# Fitting an antibody to the helices and loops of a LYR protein

The surface this antibody Fv covers is a patch of helices and adjoining loops, where aromatic and aliphatic side chains lie among charged ones. It belongs to a Complex 1 LYR protein domain-containing protein from Percomorphaceae. Every structure and binding change described here comes from computation, and none has been observed in an experiment.

Target sequence: MASPLRGEVIRLYKNLLYLGREYPQGSAYFRERLKSAFMKHKDVTDPEKIKKLVARGNFVIKELEALYFLRKYRAIKKRYYEPEK

Starting design: VH: DVQLQESGPSLVKPSQTLSLTCSVTGDSIDNDSWSWIRKFPGNRLEYMGYVLNFGITYYNPSLKSRISITRDTSKNQYYLDLNSVTTEDTATYYCANLRLNYWGQGTLVTVSA VL: DIVLTQSPATLSVTPGNSVSLSCRASQSVDDSLHWYQQKSHESPRLLIKYASELESGIPSRFRGRGRGTRFRLSINSVETEDFGMYFCQQDDRGRFTFGGGTKLEIK

Predicted structure:
Amino acid sequence: MASPLRGEVIRLYKNLLYLGREYPQGSAYFRERLKSAFMKHKDVTDPEKIKKLVARGNFVIKELEALYFLRKYRAIKKRYYEPEK
Amino acid sequence: DVQLQESGPSLVKPSQTLSLTCSVTGDSIDNDSWSWIRKFPGNRLEYMGYVLNFGITYYNPSLKSRISITRDTSKNQYYLDLNSVTTEDTATYYCANLRLNYWGQGTLVTVSA
Amino acid sequence: DIVLTQSPATLSVTPGNSVSLSCRASQSVDDSLHWYQQKSHESPRLLIKYASELESGIPSRFRGRGRGTRFRLSINSVETEDFGMYFCQQDDRGRFTFGGGTKLEIK
Repeated sequence: MASPLRGEVIRLYKNLLYLGREYPQGSAYFRERLKSAFMKHKDVTDPEKIKKLVARGNFVIKELEALYFLRKYRAIKKRYYEPEK
Repeated sequence: DVQLQESGPSLVKPSQTLSLTCSVTGDSIDNDSWSWIRKFPGNRLEYMGYVLNFGITYYNPSLKSRISITRDTSKNQYYLDLNSVTTEDTATYYCANLRLNYWGQGTLVTVSA
Repeated sequence: DIVLTQSPATLSVTPGNSVSLSCRASQSVDDSLHWYQQKSHESPRLLIKYASELESGIPSRFRGRGRGTRFRLSINSVETEDFGMYFCQQDDRGRFTFGGGTKLEIK
């Protein structure tokens, strides 16, 4: 991988591992699937293909956050920060 | 505009595998995550499972190891396989995105001898 | 797993009157509760997301309320197009379940 994109890929992998700890099908399952997905694409060197793969991984982060992290944020936001109608 | 369309057989024999395809148009399947839902006779809905990007799945525990959801970016499709069907699997099957705000029209699958 | 219990199973109403549909969760789902309408021969349609947020394109006569384990969907001045099935659905922690549904029918 190109040097700047390698850092992004590593950060993506670490963020996904962190979010996968509470995955509904279990953290061991998520880690195995994540490792498999990264190994499947380990030989991709085209920077544009790598950028697309990183974008897909970042989308998974957003979906996981929406499924279980942002519900806490939405509750706090409604209670303390957003005015009621 | 995202559109989803289910396709596959309308009749499946018991013990066989039910295989359905969802064709997605209007956006790439890489830009969302994708669900299968079914409606039984008597109007009961059951959430079956989803597939995230990179093939990471969640399956309803009631379907245990009978279910498989897969995807193919090159065809812009995702798939349902349900193994070892019985007459209790007769239902209308829907594809939808993860948040269930885009739905296909549904396809009735009858399981009968 | 989280069980969603909808009541009543069937609700008969004269158009123009208002109704309220109930959904109870077996444990807290915070605000991760959504409402769907399904008319005969149609796919489900999202009405309300996150307990109280009206989906784009849904008439303002629909209103959702609740948090935790108790939720209601209200329809002010029911119209003939509103008859059909109504489902609640939760996705707390990425585990999706549906309620058993309420049939709204003409009285």

Numbering runs sequentially along each chain and follows no antibody scheme. Binder residues carry the prefix VH or VL, and residues without one belong to the target. Each step makes substitutions in the incumbent, the best design so far, and is judged against it.

## CDR-H1 and its neighbouring loops

Problem 1. What does VH D30L/Y58K, spanning CDR-H1 and CDR-H2, do to the starting design?

Solution. The pair is predicted to weaken binding. In the incumbent, VH D30 forms a salt bridge with target R56, and VH Y58 rests against P24. Leucine cannot pair with a charge, and lysine lacks the flat ring that suits a proline, so either loss could matter. The variant cannot be placed reliably on the target, which leaves both explanations tentative.

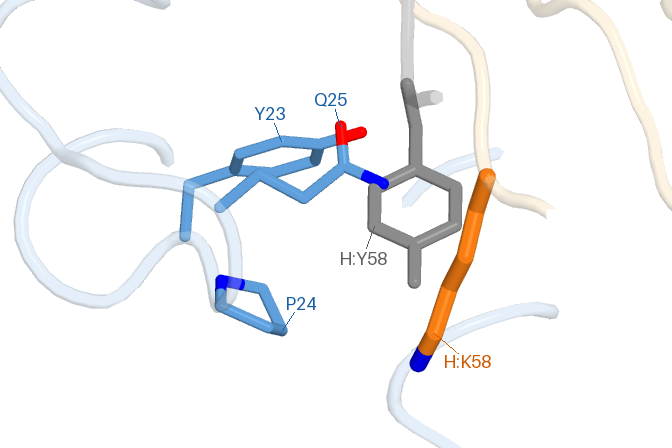
VH Y58K near target Y23, P24 and Q25, with the old side chain gray, the new one orange and target residues blue. These views use one predicted model apiece and draw its polar contacts as dashes; the text goes by what most predictions agree on, which may be fewer bonds.

Problem 2. How does the design respond to VH D30E/R99I, in CDR-H1 and CDR-H3?

Solution. Predicted binding weakens. Glutamate keeps the charge that VH D30 offers R56 but carries it farther out, while isoleucine removes a positive charge from VH R99, which at this stage only grazes A66 and L67. No trustworthy arrangement of the complex emerges, so it is unclear whether the longer acid or the missing arginine is responsible.

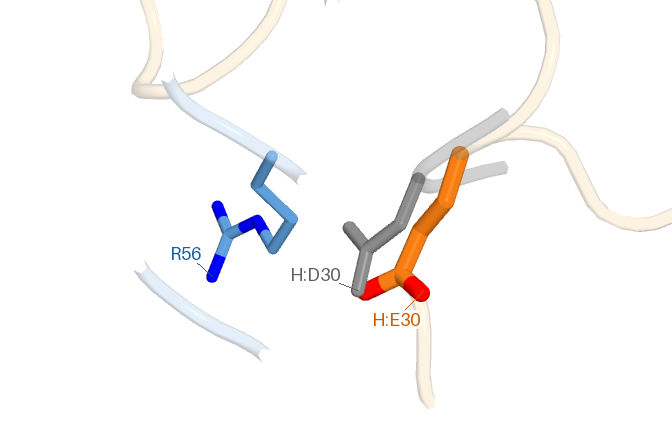
VH D30E with target R56.

Problem 3. What follows from VH D32I/L52S, in CDR-H1 and CDR-H2?

Solution. This combination is predicted to weaken binding. VH D32 sits near the similarly charged E63, so removing the acid might relieve repulsion. However, VH L52 lies against the ring of Y23, and a small polar serine would offer much less hydrophobic surface. That cost may dominate, although the variant's position is too uncertain to tell. The starting design remains the incumbent.

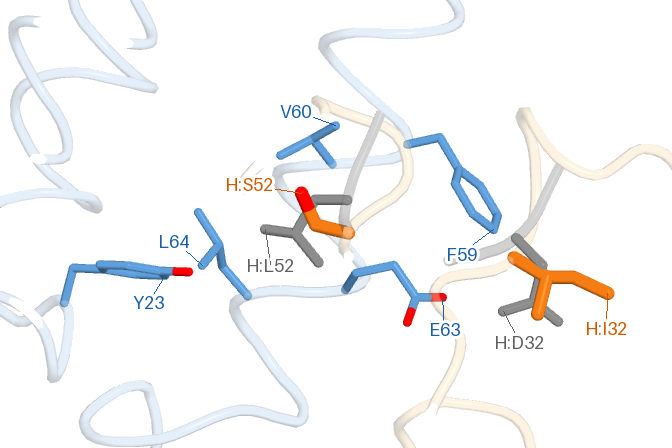
VH D32I/L52S with target Y23, F59, V60, E63 and L64.

Problem 4. What is the effect of VH S33N/T57S, also in CDR-H1 and CDR-H2?

Solution. These substitutions are predicted to strengthen binding, and both are carried forward. VH N33 brushes V60 as well as the F59 and E63 that serine reached. VH S57 keeps the backbone hydrogen bonds to Y23 and Y29 but drops threonine's additional bond to Y29.

Nearby, VH D32 settles against F59, VH Y50 gains a hydrogen bond to Y68, and the bond from VH N53 to R56 becomes a backbone one. VL R95 loses its hold on P24. The substituted residues gain little themselves, so the benefit may come from a small resettling of the loops.

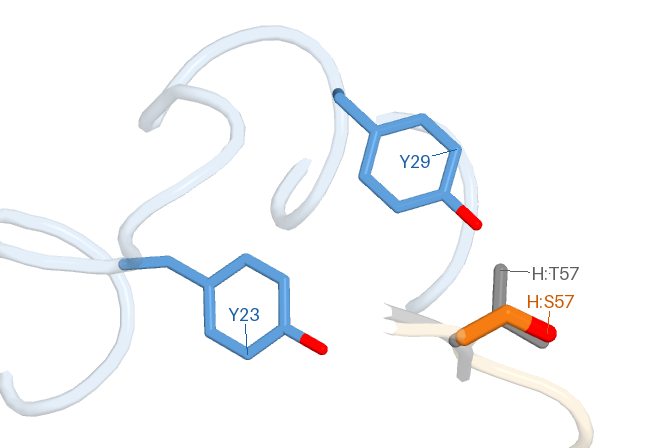
VH T57S with target Y23 and Y29.

Problem 5. What happens with VH D32E alone, in CDR-H1?

Solution. Predicted binding is essentially unchanged, and the incumbent stays. The longer acid gives up aspartate's packing against F59 and brings its charge close to E63. In return, VH N33 hydrogen-bonds to E63, VH N53 leans on R56, and VH F54 meets L53. The gains and losses plausibly cancel.

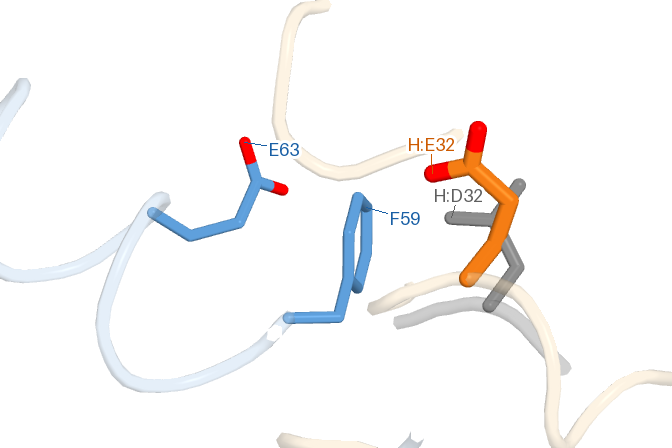
VH D32E with target F59 and E63.

## The light-chain loops and the CDR-H2 turn

Problem 6. How does VH G55D in CDR-H2 fare together with VL D31L in CDR-L1?

Solution. The pair is predicted to strengthen binding greatly and joins the incumbent. VH G55 hardly reaches R33, whereas aspartate makes a backbone hydrogen bond with it and places a negative charge near that arginine. VL D31 forms salt bridges with R74 and K78, which leucine exchanges for packing against R74. Exposed salt bridges can be worth little, because water already satisfies both charges.

VH Y50 also trades its bond to Y68 for packing on Y23, VH N53 recovers its original bond to R56, VL R95 returns to P24, and VH D32 leaves F59. Neither substitution is tested alone, so they share the credit.

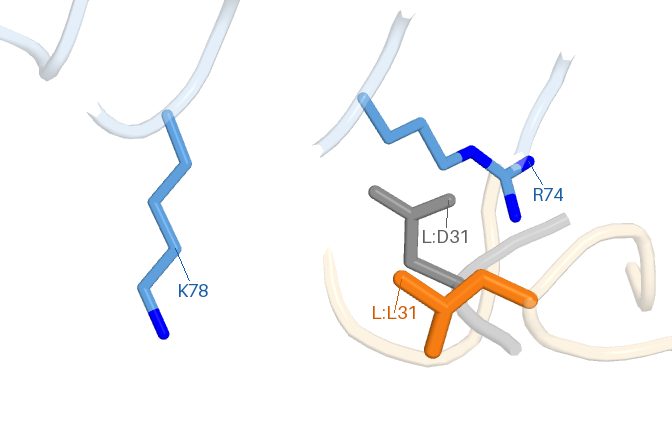
VL D31L with target R74 and K78.

Problem 7. What comes of VL D30S/G94Q, in CDR-L1 and CDR-L3?

Solution. A large weakening of binding is predicted. Neither aspartate nor serine at VL 30 touches the target consistently. Glutamine at VL 94 presses on P24 and L67, which glycine only skims, and VH Y58 gains contact with Q25. Yet VL R95 comes off P24 and VH Y50 off Y23. The added side chain may crowd its neighbours or restrict a loop that needs glycine's flexibility, though a contribution from VL D30S cannot be excluded.

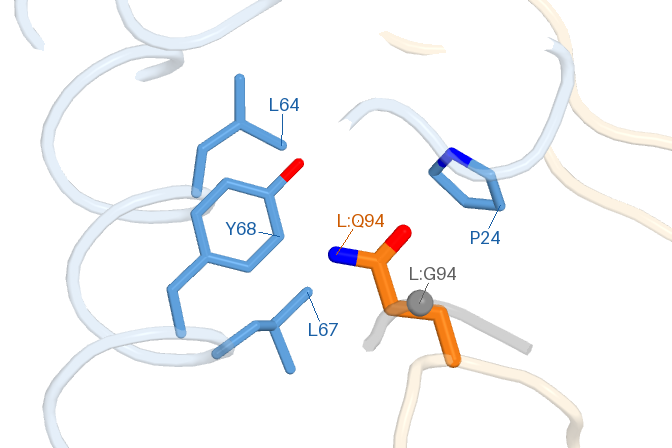
VL G94Q with target P24, L64, L67 and Y68.

Problem 8. Where does VH N53S, in CDR-H2, leave the design?

Solution. It is predicted to weaken binding. Asparagine hydrogen-bonds to R56, while serine makes only glancing contact with R56 and V60. The hydroxyl is probably too short to replace the amide, and new packing between VH L52 and V60 does not appear to compensate.

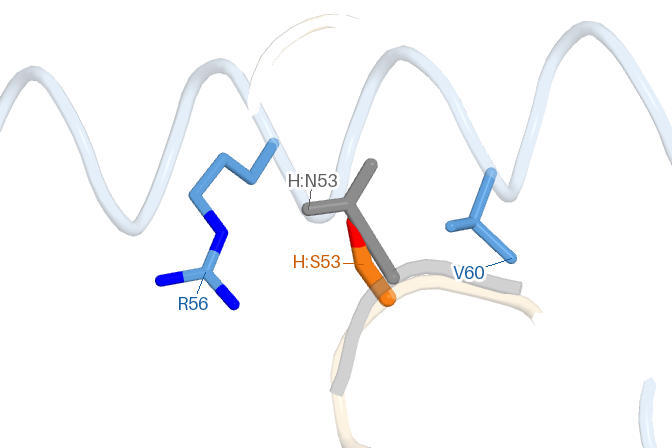
VH N53S with target R56 and V60.

Problem 9. What does VL D92Y, in CDR-L3, change?

Solution. The tyrosine is predicted to strengthen binding and is retained. In the incumbent, VL D92 only just reaches L67, and tyrosine lightly touches both L67 and F69. The clearer gains lie elsewhere: VL D30 and VL L31 pack against F69, and VH R99 against E63. Replacing a charge with an aromatic ring may let the light chain sit more comfortably on this hydrophobic patch.

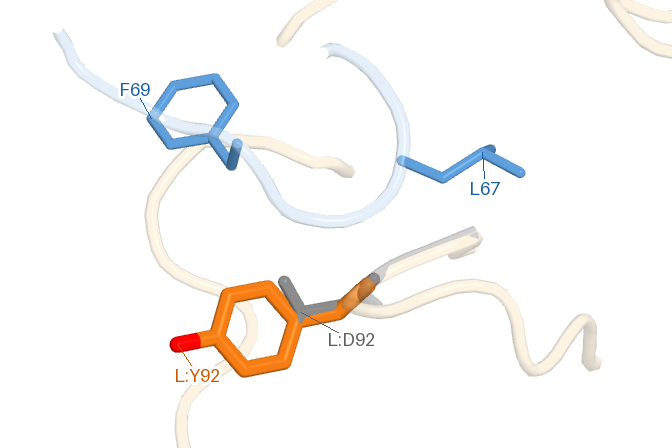
VL D92Y with target L67 and F69.

Problem 10. How does VL D30E/R95L, in CDR-L1 and CDR-L3, compare?

Solution. The variant is predicted to weaken binding. Glutamate at VL 30 lies against F69 just as aspartate does. VL R95, however, both packs on P24 and hydrogen-bonds to its backbone, whereas leucine has no side-chain donor and scarcely reaches it. VL Y92 gains packing on F69, but VL Y50 loses it, and VH Y50 leaves Y23. Losing the arginine is the likelier cause, although the pair does not isolate it.

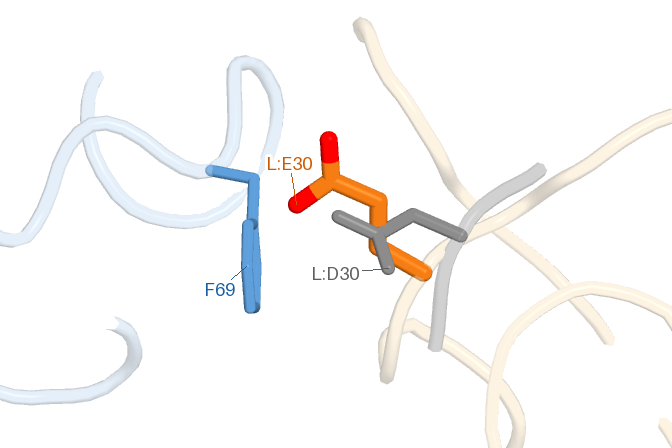
VL D30E with target F69.

## The CDR-H2 strand and the CDR3 loops

Problem 11. What is the result of VH I56F, in CDR-H2?

Solution. Phenylalanine is predicted to weaken binding sharply. Isoleucine nestles against Y23, F30 and R33. The ring keeps the latter two but exchanges Y23 for V60. CDR-H1 contacts change too: VH D30 loses its salt bridge and packing with R56, while VH N31 meets F59 and VH D32 forms a backbone hydrogen bond with E63. VH Y50 also reaches L67. The bulkier side chain seems to fit only at the expense of more valuable contacts.

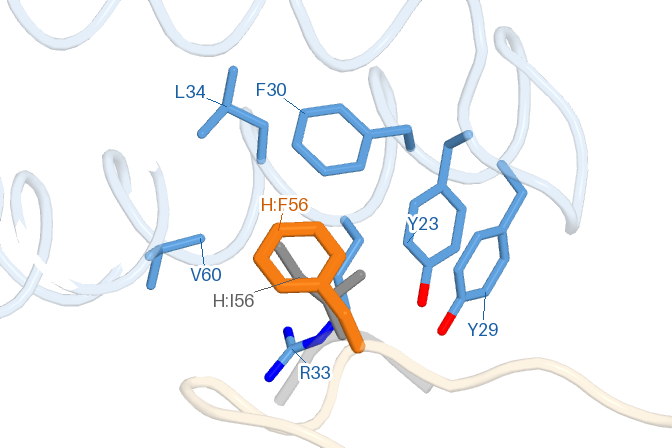
VH I56F with target Y23, Y29, F30, R33, L34 and V60.

Problem 12. What happens with VL S32D/R93D, in CDR-L1 and CDR-L3?

Solution. Binding is predicted to weaken greatly. VL S32 merely brushes F69, and its replacement gains a salt bridge with target R71. But VL R93 has a salt bridge with E22 and a backbone-to-backbone hydrogen bond with L67, and aspartate keeps neither. Packing also disappears between VH Y50 and Y23, VH F54 and H41, and VH R99 and E63. Reversing the charge that faces E22 probably costs more than the new ion pair returns.

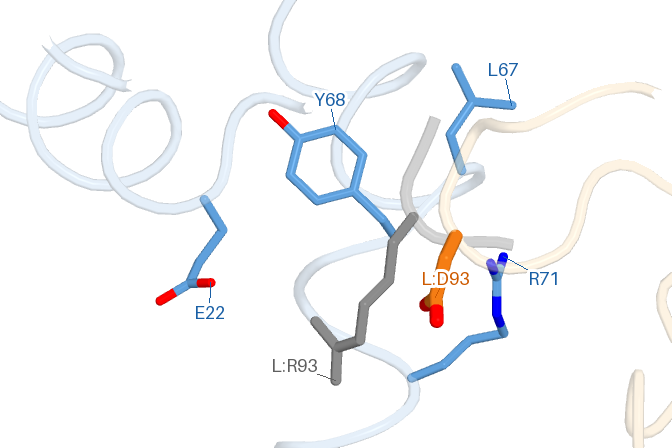
VL R93D with target E22, L67, Y68 and R71.

Problem 13. How does VH R99Y in CDR-H3 fare with VL R93V in CDR-L3?

Solution. Together they are predicted to weaken binding severely. In the incumbent, VH R99 pairs with E63 and VL R93 with E22, and neither neutral replacement can form a salt bridge. Losing both is a reasonable explanation, but the modelled complex is too uncertain to show what the new residues do.

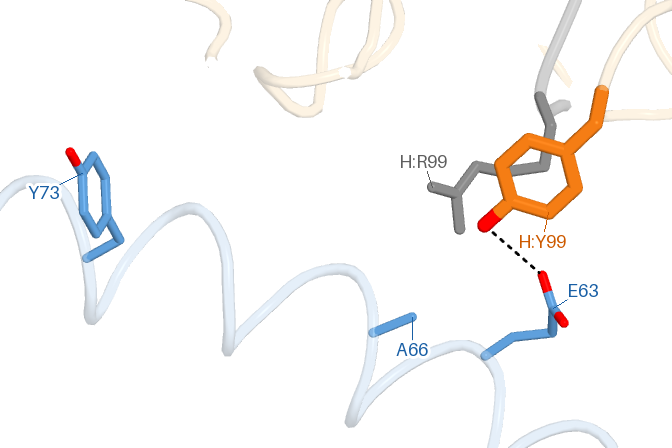
VH R99Y with target E63, A66 and Y73.

Problem 14. What does VH Y58L in CDR-H2 do alongside VL G94I in CDR-L3?

Solution. The prediction is a much weaker interaction. Leucine at VH 58 touches Y23 and Q25 in addition to the P24 that tyrosine covers, and isoleucine at VL 94 packs against P24, L67 and Y68, where glycine makes little contact. The whole binder shifts, however. VH N53 gains V60 and VH S57 a backbone bond to Q25, while VH Y50 leaves Y23 and VH F54 leaves H41. As in step 7, bulk at VL 94 may disturb the fit, though both steps include a second substitution.

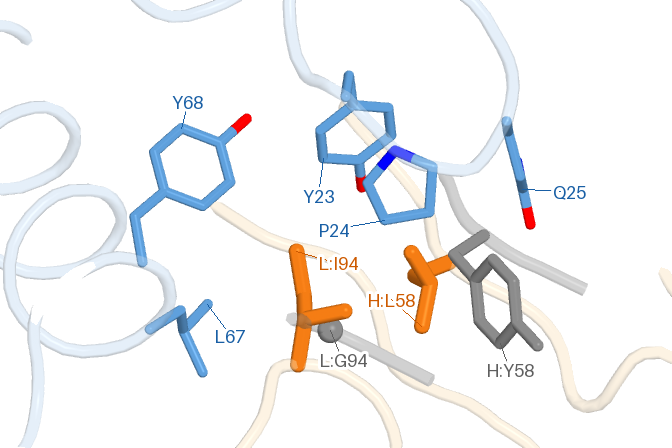
VH Y58L with VL G94I, near target Y23, P24, Q25, L67 and Y68.

Problem 15. What is the effect of VH I56V, in CDR-H2?

Solution. Valine is predicted to weaken binding markedly. It keeps isoleucine's contacts with Y23, F30 and R33 and adds Y29. Elsewhere, VH D32 gains F59, the bond from VH N53 to R56 becomes a backbone one, and VH F54 loses H41. These changes do not readily explain so large a drop. Taken with step 11, the result suggests a pocket that phenylalanine overfills and valine underfills.

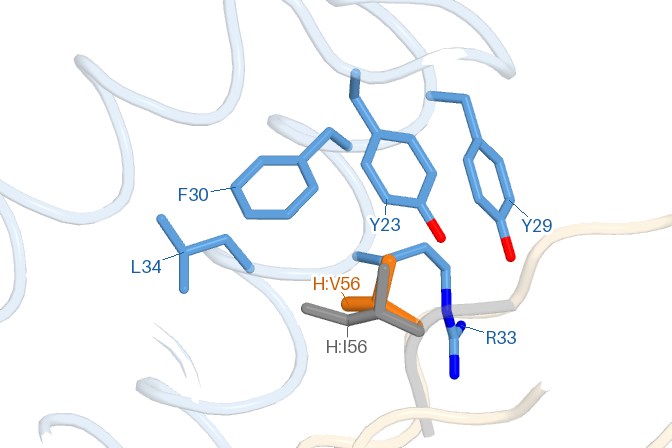
VH I56V with target Y23, Y29, F30, R33 and L34.

## The whole interface

The best design is the one from step 9, carrying VH S33N/G55D/T57S and VL D31L/D92Y. It is predicted to bind far more strongly than the starting design, and its interface is modelled with confidence.

Final design: VH: DVQLQESGPSLVKPSQTLSLTCSVTGDSIDNDNWSWIRKFPGNRLEYMGYVLNFDISYYNPSLKSRISITRDTSKNQYYLDLNSVTTEDTATYYCANLRLNYWGQGTLVTVSA VL: DIVLTQSPATLSVTPGNSVSLSCRASQSVDLSLHWYQQKSHESPRLLIKYASELESGIPSRFRGRGRGTRFRLSINSVETEDFGMYFCQQDYRGRFTFGGGTKLEIK

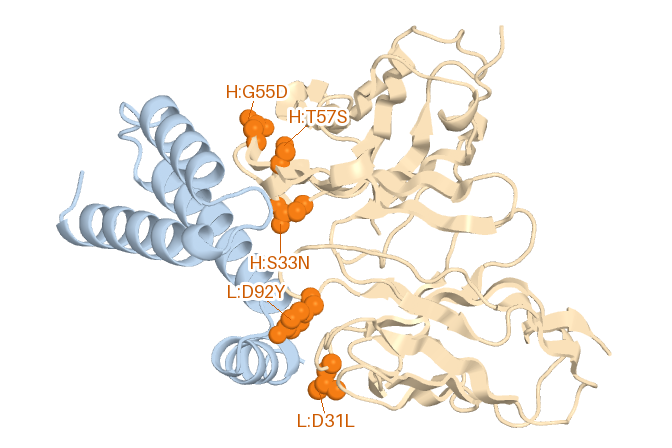
The final complex, with the target pale blue, the binder pale orange and side chains that differ from the start as orange spheres.

The predictions favor a closely fitted CDR-H2 at the centre. Single substitutions support isoleucine at VH 56, against Y23, F30 and R33, and asparagine at VH 53, bonding to R56. Around them, the model places VH Y50 and VH L52 on Y23, VH F54 by A37 and H41, and VH Y58 on P24, with backbone hydrogen bonds from VH D55, VH S57 and VH Y59.

Near L67 and F69, the predictions favor tyrosine over aspartate at VL 92, with VL L31 and VL F96 supplying hydrophobic contact. On the evidence of paired substitutions, they also favor keeping VH D30 opposite R56, VH R99 opposite E63, VL R93 opposite E22, VL R95 at the backbone of P24, and glycine at VL 94. They count against resizing VH 56, shortening VH 53, removing those charged partners, and adding bulk that gains local contacts while displacing the surrounding ones.